# Nanobody design review: a Variovorax target

The target is a carboxypeptidase regulatory-like domain-containing protein from Variovorax.

Target sequence: MSDKFDARAPWDASFAARLPGKLLLVGLTYLDADGKLIDKQQIFGRIMSATPRDGISLRLEGRRTGERYSLPPDTRAFRKVRPGQYRLHATGEVVVDPDYTVTFTIQKQARRPPATIH

Starting nanobody, numbered sequentially rather than by an antibody scheme: EVQLVESGGGLVQPGGSLRLSCTASGMIFWNNRMGWYRQAPGNQRELAATITNFGTTKYADSVKGRFTISRDKNTVYLQMNSLKPEDTAVYYCHLRIDDLGPDDDNYWGQGTQVTVSS

Folding the sequences together gives this model.
């Protein structure tokens, strides 16, 4: 019985190897602990490296030019996009011909502050 | 919710060793750092050591060469060697989530006492 590949493995090494140099448009959606939307952000930049250990490292552009940021090592969420001009809702910036988009949803956790009872 | 639980504190003679551990629970975004701050009576809370999800470390000058921080997923360890009376403090586990979100993402444990008797 031959082994079968998991078609949706989190990391596709062959795909990831082609990512450096590509322009990525990133959507970040922030939910509170109850799942309510509290914010959205969009960032974009060039992929500098993509490895399972260090994730997907970006050199950001636009309003964040010069910043570096690493995204989780998960290639499943990447979507190829058509050439064109993409206006970012959150900032009004225009991204020309991004190669891919990816979206992450981040649930902010409720935290209990340390007790300071006197 | 995010919770941090420290352990490993105690009483030790000068020159002795202790190992602190801290486990973070909850939904923790990929890009983060964990570590310890310490607070002696009458002083402000100060950094002892931090480590990012990528293994990048930072140490206060007062502990370099004596303390080693390490990390396995959401558990962080502080190996404290060659302990001195001036290391006596409450050691607080700290988590910072670097998700680019709108609010401060700093979380603190309840603290563990380290006492180095002279």
């Amino acid at each position: 019985m031959s082994d079968k590949f998991d078609a949706r493995a989190p990391w596709d090494a062959s795909f990831a190897a082609r990512l450096p140099g590509k322009l990525l448009l990133v959507g970040l959606t922030y939910l509170d602990a109850d799942g309510k939307l509290i914010d959205k952000q969009q960032i974009f930049g060039r992929i500098m490296s993509a490895t399972p250990r260090d994730g997907i490292s970006l050199r950001l552009e636009g309003r964040r030019t010069g910043e570096r940021y690493s995204l989780p090592p998960d290639t499943r969420a990447f979507r190829k996009v058509r050439p064109g001009q993409y206006r970012l809702h959150a900032t009004g910036e225009v991204v020309v011909d991004p190669d891919y988009t990816v979206t992450f949803t981040i649930q902010k956790q409720a935290r209990r502050p340390p007790a300071t009872i006197h | 919710e995010v919770q941090l639980v420290e352990s490993g504190g105690g009483l030790v003679q000068p020159g002795g060793s202790l190992r602190l551990s801290c486990t973070a629970s909850g939904m923790i975004f990929w890009n983060n750092r964990m570590g310890w701050y310490r607070q002696a009576p009458g002083n402000q809370r100060e950094l002892a050591a931090t480590i990012t999800n990528f293994g990048t470390t930072k140490y206060a000058d007062s502990v370099k060469g004596r303390f080693t921080i390490s990390r396995d997923k959401n558990t962080v360890y502080l190996q404290m060697n060659s302990l001195k009376p001036e290391d006596t403090a409450v050691y607080y586990c700290h988590l910072r989530i670097d998700d680019l979100g709108p609010d401060d993402d700093n979380y603190w444990g309840q603290g563990t006492q380290v006492t180095v008797s002279s």

Every structure and every judgment of binding here comes from computation, not measurement.

1. The first candidate makes the changes Phe29Tyr/Pro102Ser to the starting nanobody, the initial reference. Phe29, in CDR1, rests against target Tyr69 and Ile106, and Pro102, in CDR3, against target Tyr30 and Asp39. The takeaway is that predicted binding deteriorates sharply. No reliable pose emerges, and the two changes cannot be judged separately.

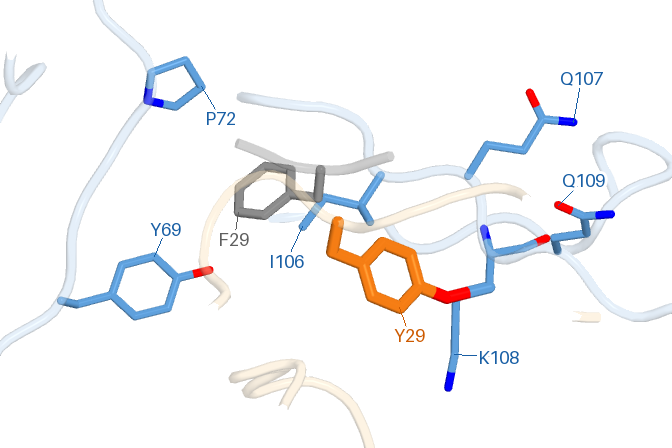
Phe29Tyr near target Tyr69, Pro72 and Ile106, with the old side chain gray, the new one orange and target residues blue. Throughout, dashed lines are the polar contacts of just the one model drawn; some don't hold up in repeat predictions, and the text doesn't count them.

2. Asp99Val replaces a CDR3 residue that contacts target Tyr30 and Ile106, with a backbone hydrogen bond to Tyr30 and a salt bridge to Lys108. Given this change, the model expects diminished binding. The binder's placement is uncertain, but a short, branched valine may offer target Lys108 nothing in exchange for the lost charge.

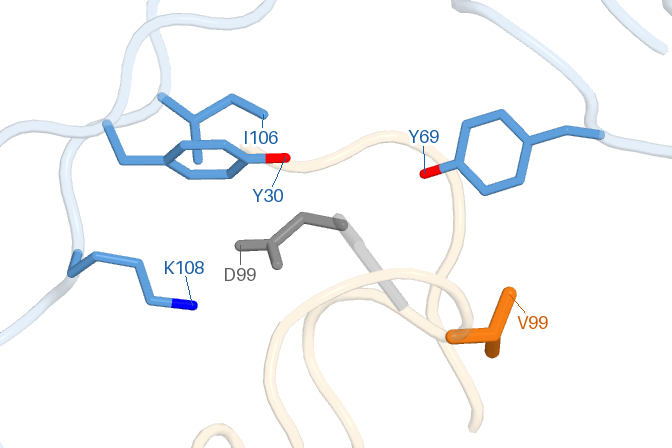
Asp99Val, overlaid on the reference pose, with target Tyr30, Tyr69, Ile106 and Lys108.

3. Asn106Arg alters a CDR3 residue that only grazes target Arg111. It leaves the binder's predicted hold looser than the reference's. Repulsion between the two arginines is plausible, though there is no dependable pose to confirm it.

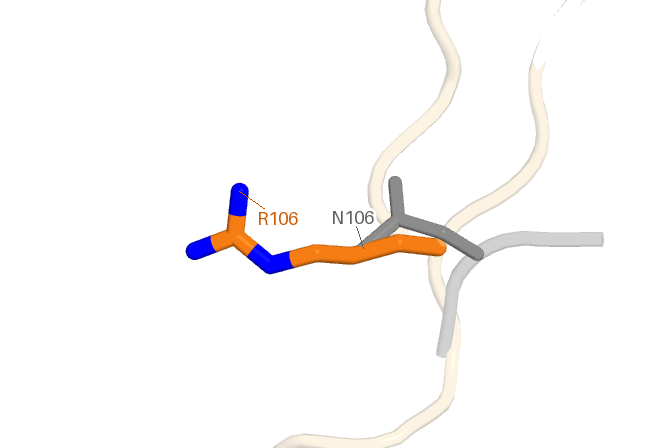
Asn106Arg, with no target residue near enough to draw.

4. Gly101Asn/Tyr107Leu changes two lightly engaged CDR3 residues: Gly101 brushes target Tyr30, Gln41 and Lys108, and Tyr107 brushes target Gln109 and Arg111. Per the model, binding moves steeply downward. The new contacts are unresolved. Either glycine's backbone freedom or tyrosine's ring might help shape the loop.

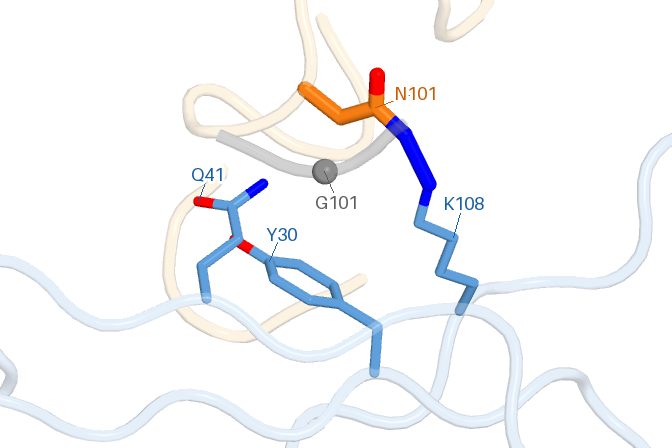
Gly101Asn with target Tyr30, Gln41 and Lys108.

5. Tyr107Asp puts an acid in place of the ring that skims target Gln109 and Arg111. This candidate's engagement with the target likely fades, by the model's estimate. It yields no trustworthy pose, and a negative charge near the arginine apparently cannot make up for the ring.

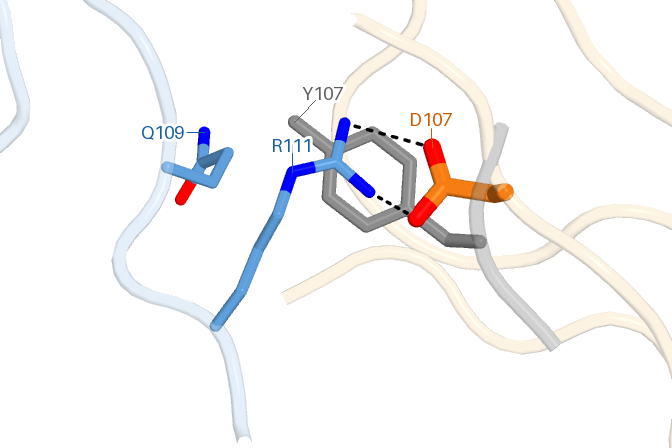
Tyr107Asp with target Gln109 and Arg111.

6. Gly26Gln/Phe29Val alters CDR1, where Gly26 has no lasting target contact and Phe29 lies against target Tyr69 and Ile106. The upshot is a severe deterioration in predicted binding. The complex is too uncertain to show which change is responsible, and the starting design remains the reference.

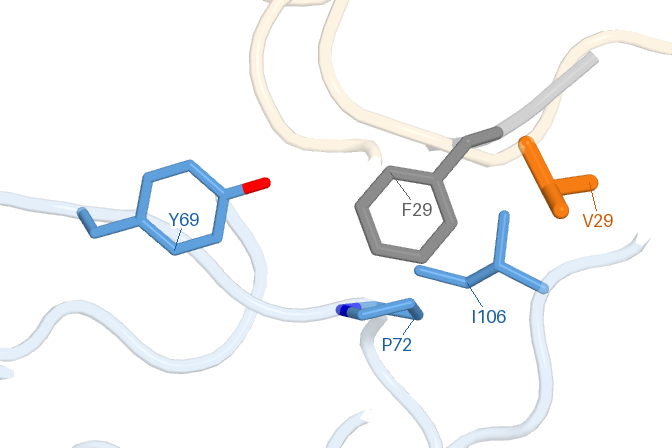
Phe29Val, overlaid on the reference pose, with target Tyr69, Pro72 and Ile106.

7. Asp99Tyr/Leu100Ile changes adjacent CDR3 residues. Asp99 engages target Tyr30, Ile106 and Lys108, while Leu100 sits against target Ile43 and Tyr69 and makes a backbone hydrogen bond to Gln41. Given both changes, the model expects improved binding, and this candidate becomes the reference. The pose shifts: Tyr99 lies against target Tyr30 and Lys108, and Ile100 takes over the backbone bond to target Tyr30 while touching Gln41, Ile43, Arg64 and Tyr69. Binder Asp103 gains a backbone bond to target Lys108, and binder Trp30 leaves target Asp54. The new packing may outweigh the lost salt bridge, though neither change can be credited alone.

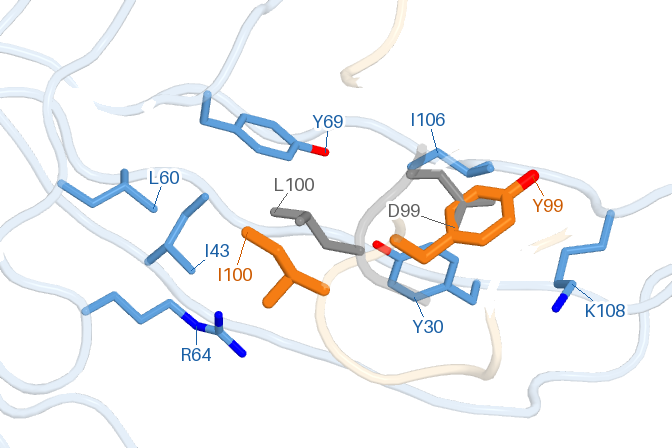
Asp99Tyr/Leu100Ile with target Tyr30, Ile43, Arg64, Tyr69 and Lys108.

8. Pro102Ile replaces a proline that now touches target Tyr30, Asp39 and Lys108. It leaves the predicted hold about as it was, and is not carried forward. Isoleucine keeps the same partners, suggesting that either nonpolar side chain fits. Small adjustments elsewhere, including binder Trp30 meeting target Arg53 and Asp54, bring no clear benefit.

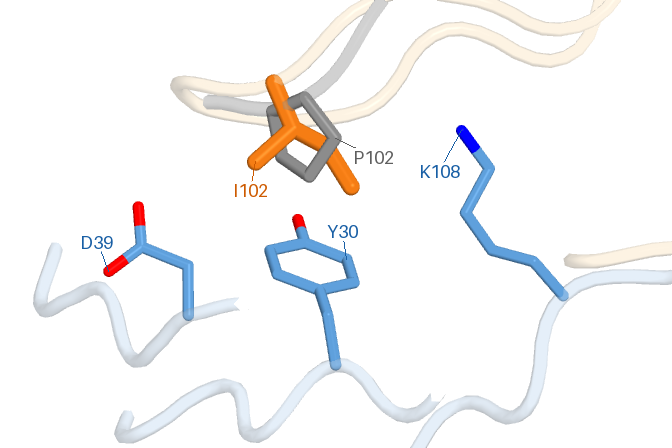
Pro102Ile with target Tyr30, Asp39 and Lys108.

9. Thr56Asp changes a CDR2 residue in faint contact with target Arg68. Per the model, binding moves upward, making this the new reference. Asp56 forms a salt bridge with that arginine, and the charge pairing probably accounts for the gain.

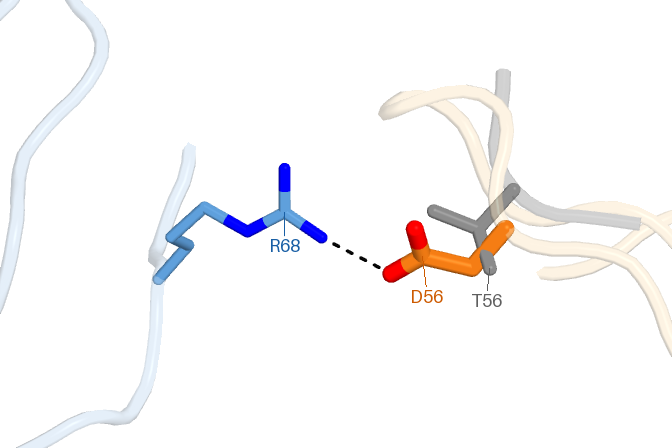
Thr56Asp with target Arg68.

10. Asn106Lys/Tyr107Asp places opposite charges at two CDR3 positions that each graze target Arg111. The pair leaves the modelled hold much looser. Lys106 finds no stable partner, and Asp107 only skims target Arg112. These sparse contacts explain little, although a positive charge near target arginines and the missing ring echo candidates 3 and 5.

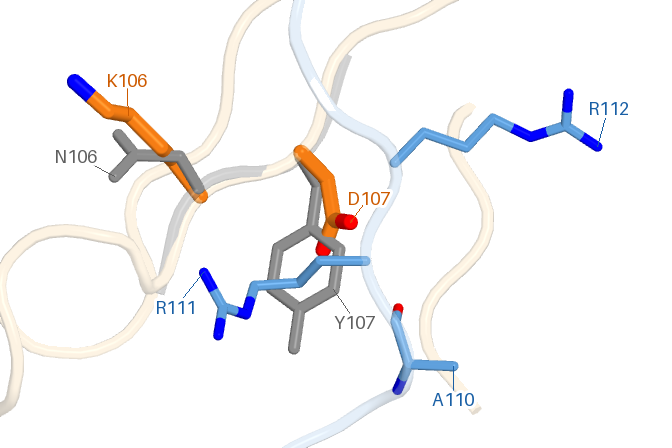
Asn106Lys/Tyr107Asp, with the reference overlaid on the new pose, near target Ala110, Arg111 and Arg112.

11. Asp56Pro/Tyr107Glu replaces the acid paired with target Arg68 and the ring beside target Arg111. Engagement is predicted to fade. Neither new residue keeps a steady contact. Binder Tyr99 loses its packing against target Tyr30 and Lys108, and binder Ile100 its backbone bond to Tyr30. New contacts, from binder Phe29 to target Asp54 and Ser70 and from binder Lys73 to Asp54, seem insufficient to compensate.

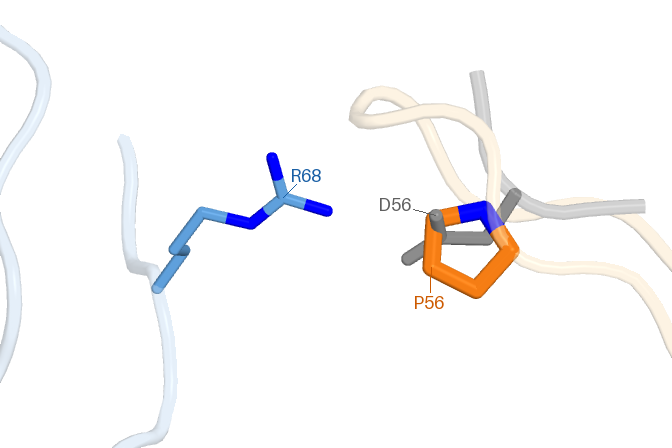
Asp56Pro with target Arg68.

12. Gly101Lys/Asp105Asn changes a CDR3 glycine that brushes target Asp39 and Gln41, and an aspartate that forms a salt bridge with target Lys108. The takeaway is that computed binding deteriorates greatly. No credible pose is found. Removing the charge pair or crowding the loop at the glycine could each contribute.

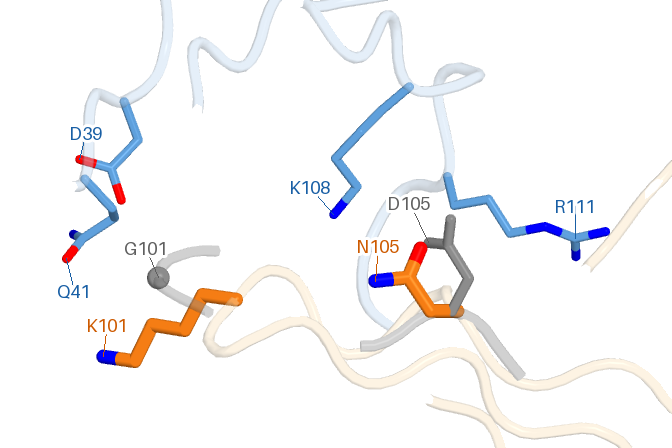
Gly101Lys/Asp105Asn, overlaid on the reference pose, with target Asp39, Gln41, Lys108 and Arg111.

13. Asp98Phe alters a CDR3 residue with a backbone hydrogen bond to target Tyr69. Given this change, the model expects essentially unaltered binding, so the reference keeps Asp98. Phe98 makes the same bond, which presumably depends little on the side chain.

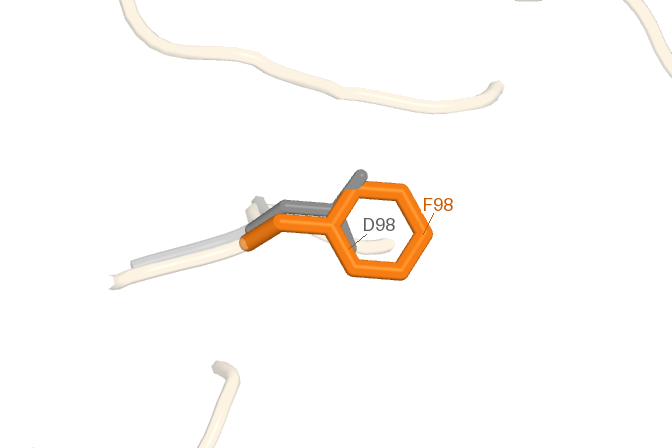
Asp98Phe, with no target residue near enough to draw.

14. Phe29Tyr/Asp56Ser changes the ring that now rests on target Ile106 and the acid paired with target Arg68. It leaves the predicted hold roughly where it was, and the reference stands. Tyr29 meets target Pro72 and Pro73 and makes a backbone bond to Ser70, while Ser56 has no lasting contact. Binder Tyr107 gains a hydrogen bond to target Gln109, and binder Trp30 loses its packing with target Leu71. Gains and losses may cancel.

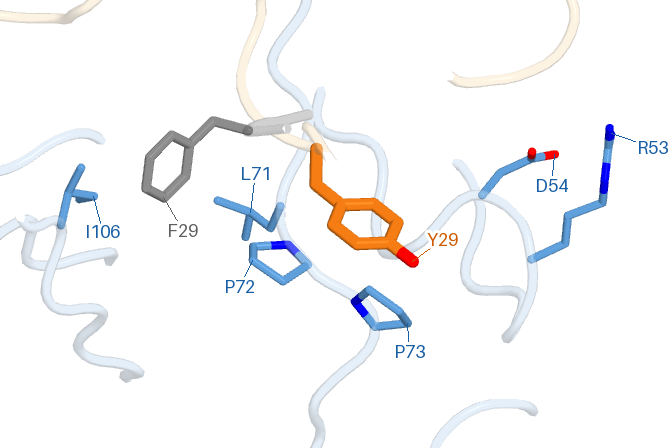
Phe29Tyr with target Asp54, Leu71, Pro72, Pro73 and Ile106.

15. Phe29Gly/Pro102Ile replaces the ring against target Ile106 and the proline against target Tyr30 and Asp39. In the model, engagement likely intensifies, and both changes enter the reference. Gly29 makes no steady contact, while Ile102 keeps the proline's partners and adds target Lys108. Pro102Ile alone is neutral on an earlier reference, so the glycine or the combination may matter, but the contacts do not settle why.

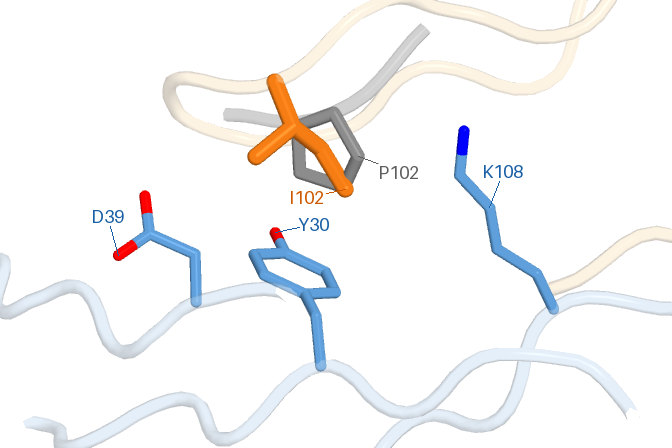
Pro102Ile beside target Tyr30, Asp39 and Lys108.

16. Asn31Ile changes a CDR1 residue that nestles against target Tyr69 and Ser70 and hydrogen-bonds to the Ser70 backbone. Per the model, binding moves far downward. Ile31 has no stable contact, although hydrogen bonds appear from binder Trp30 to target Ser70 and from binder Arg71 to target Arg53. A branched, nonpolar side chain cannot supply asparagine's bond and probably fits poorly against the target backbone.

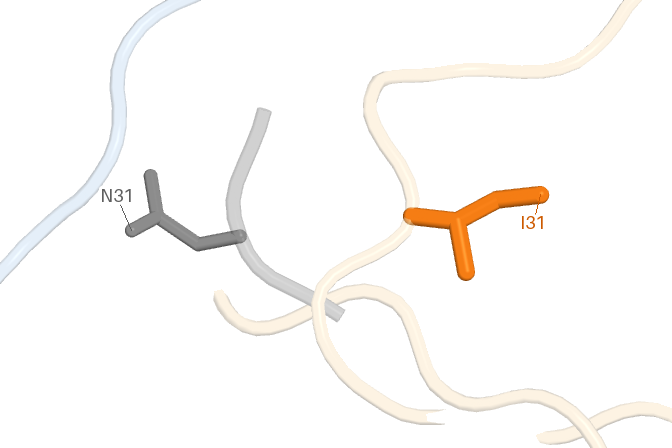
Asn31Ile, with the reference overlaid on the new pose and no target residue near enough to draw.

17. Asn31Ser replaces the same asparagine, beside target Tyr69 and Ser70. The upshot is that predicted binding improves, and this candidate becomes the reference. Ser31 retains the Tyr69 contact and the bond to the Ser70 backbone. Binder Asn53 gains a hydrogen bond to target Ser70 as binder Phe54 stops touching it, and binder Asp98 regains its backbone bond to target Tyr69. The smaller polar side chain may let neighboring loops settle against this strand.

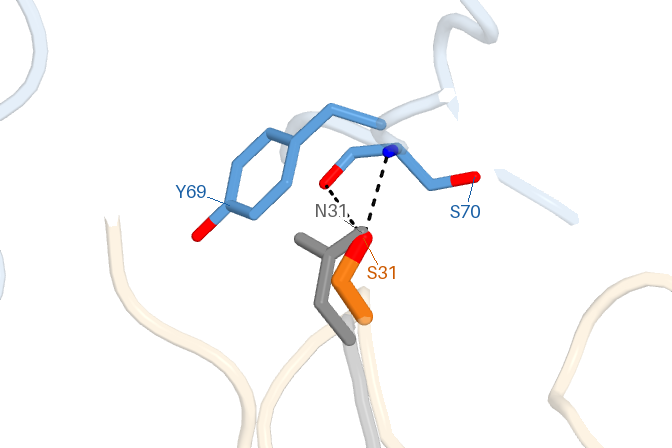
Asn31Ser with target Tyr69 and Ser70.

The best design overall is candidate 17, carrying Phe29Gly/Asn31Ser/Thr56Asp/Asp99Tyr/Leu100Ile/Pro102Ile. Its predicted binding is far better than the starting nanobody's, and its interface is modelled with confidence.

Final sequence: EVQLVESGGGLVQPGGSLRLSCTASGMIGWSNRMGWYRQAPGNQRELAATITNFGDTKYADSVKGRFTISRDKNTVYLQMNSLKPEDTAVYYCHLRIDYIGIDDDNYWGQGTQVTVSS

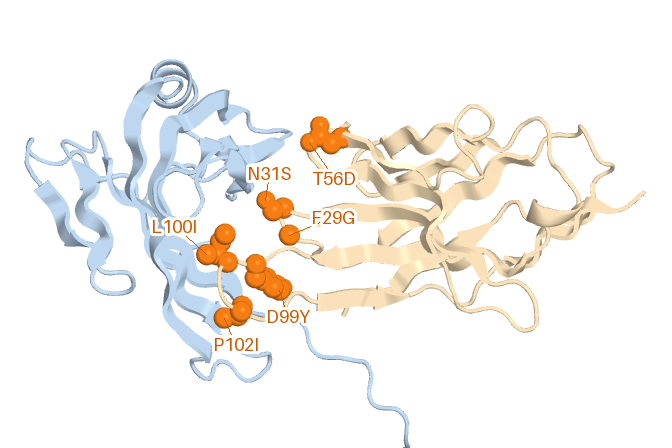
The final complex, with the target pale blue, the binder pale orange and side chains that differ from the start as orange spheres.

The predictions favor a binder that engages both the target strand around Tyr69 and Ser70 and the patch around Tyr30 and Lys108. Along the strand, binder position 31 does best with a small hydrogen-bonding side chain, and position 56 with an acid facing target Arg68. Binder Trp30, never varied, spreads its ring over target Asp54, Gly55 and Ser70 through Pro73.

At the other patch, the model prefers aromatic Tyr99 together with branched, nonpolar Ile100 on the binder, and accepts isoleucine or proline at 102. Binder acids Asp105, Glu1 and Asp72 pair with target Lys108, Arg112 and Arg53 respectively, though none is tested alone. Binder position 98 tolerates a very different side chain, and position 29 needs no ring, at least alongside Ile102.

On the binder, the predictions argue against isoleucine at 31, valine alone at 99, a positive charge at 106 and replacing Tyr107. They also support keeping Gly101 and Asp105, although that evidence comes only from paired changes.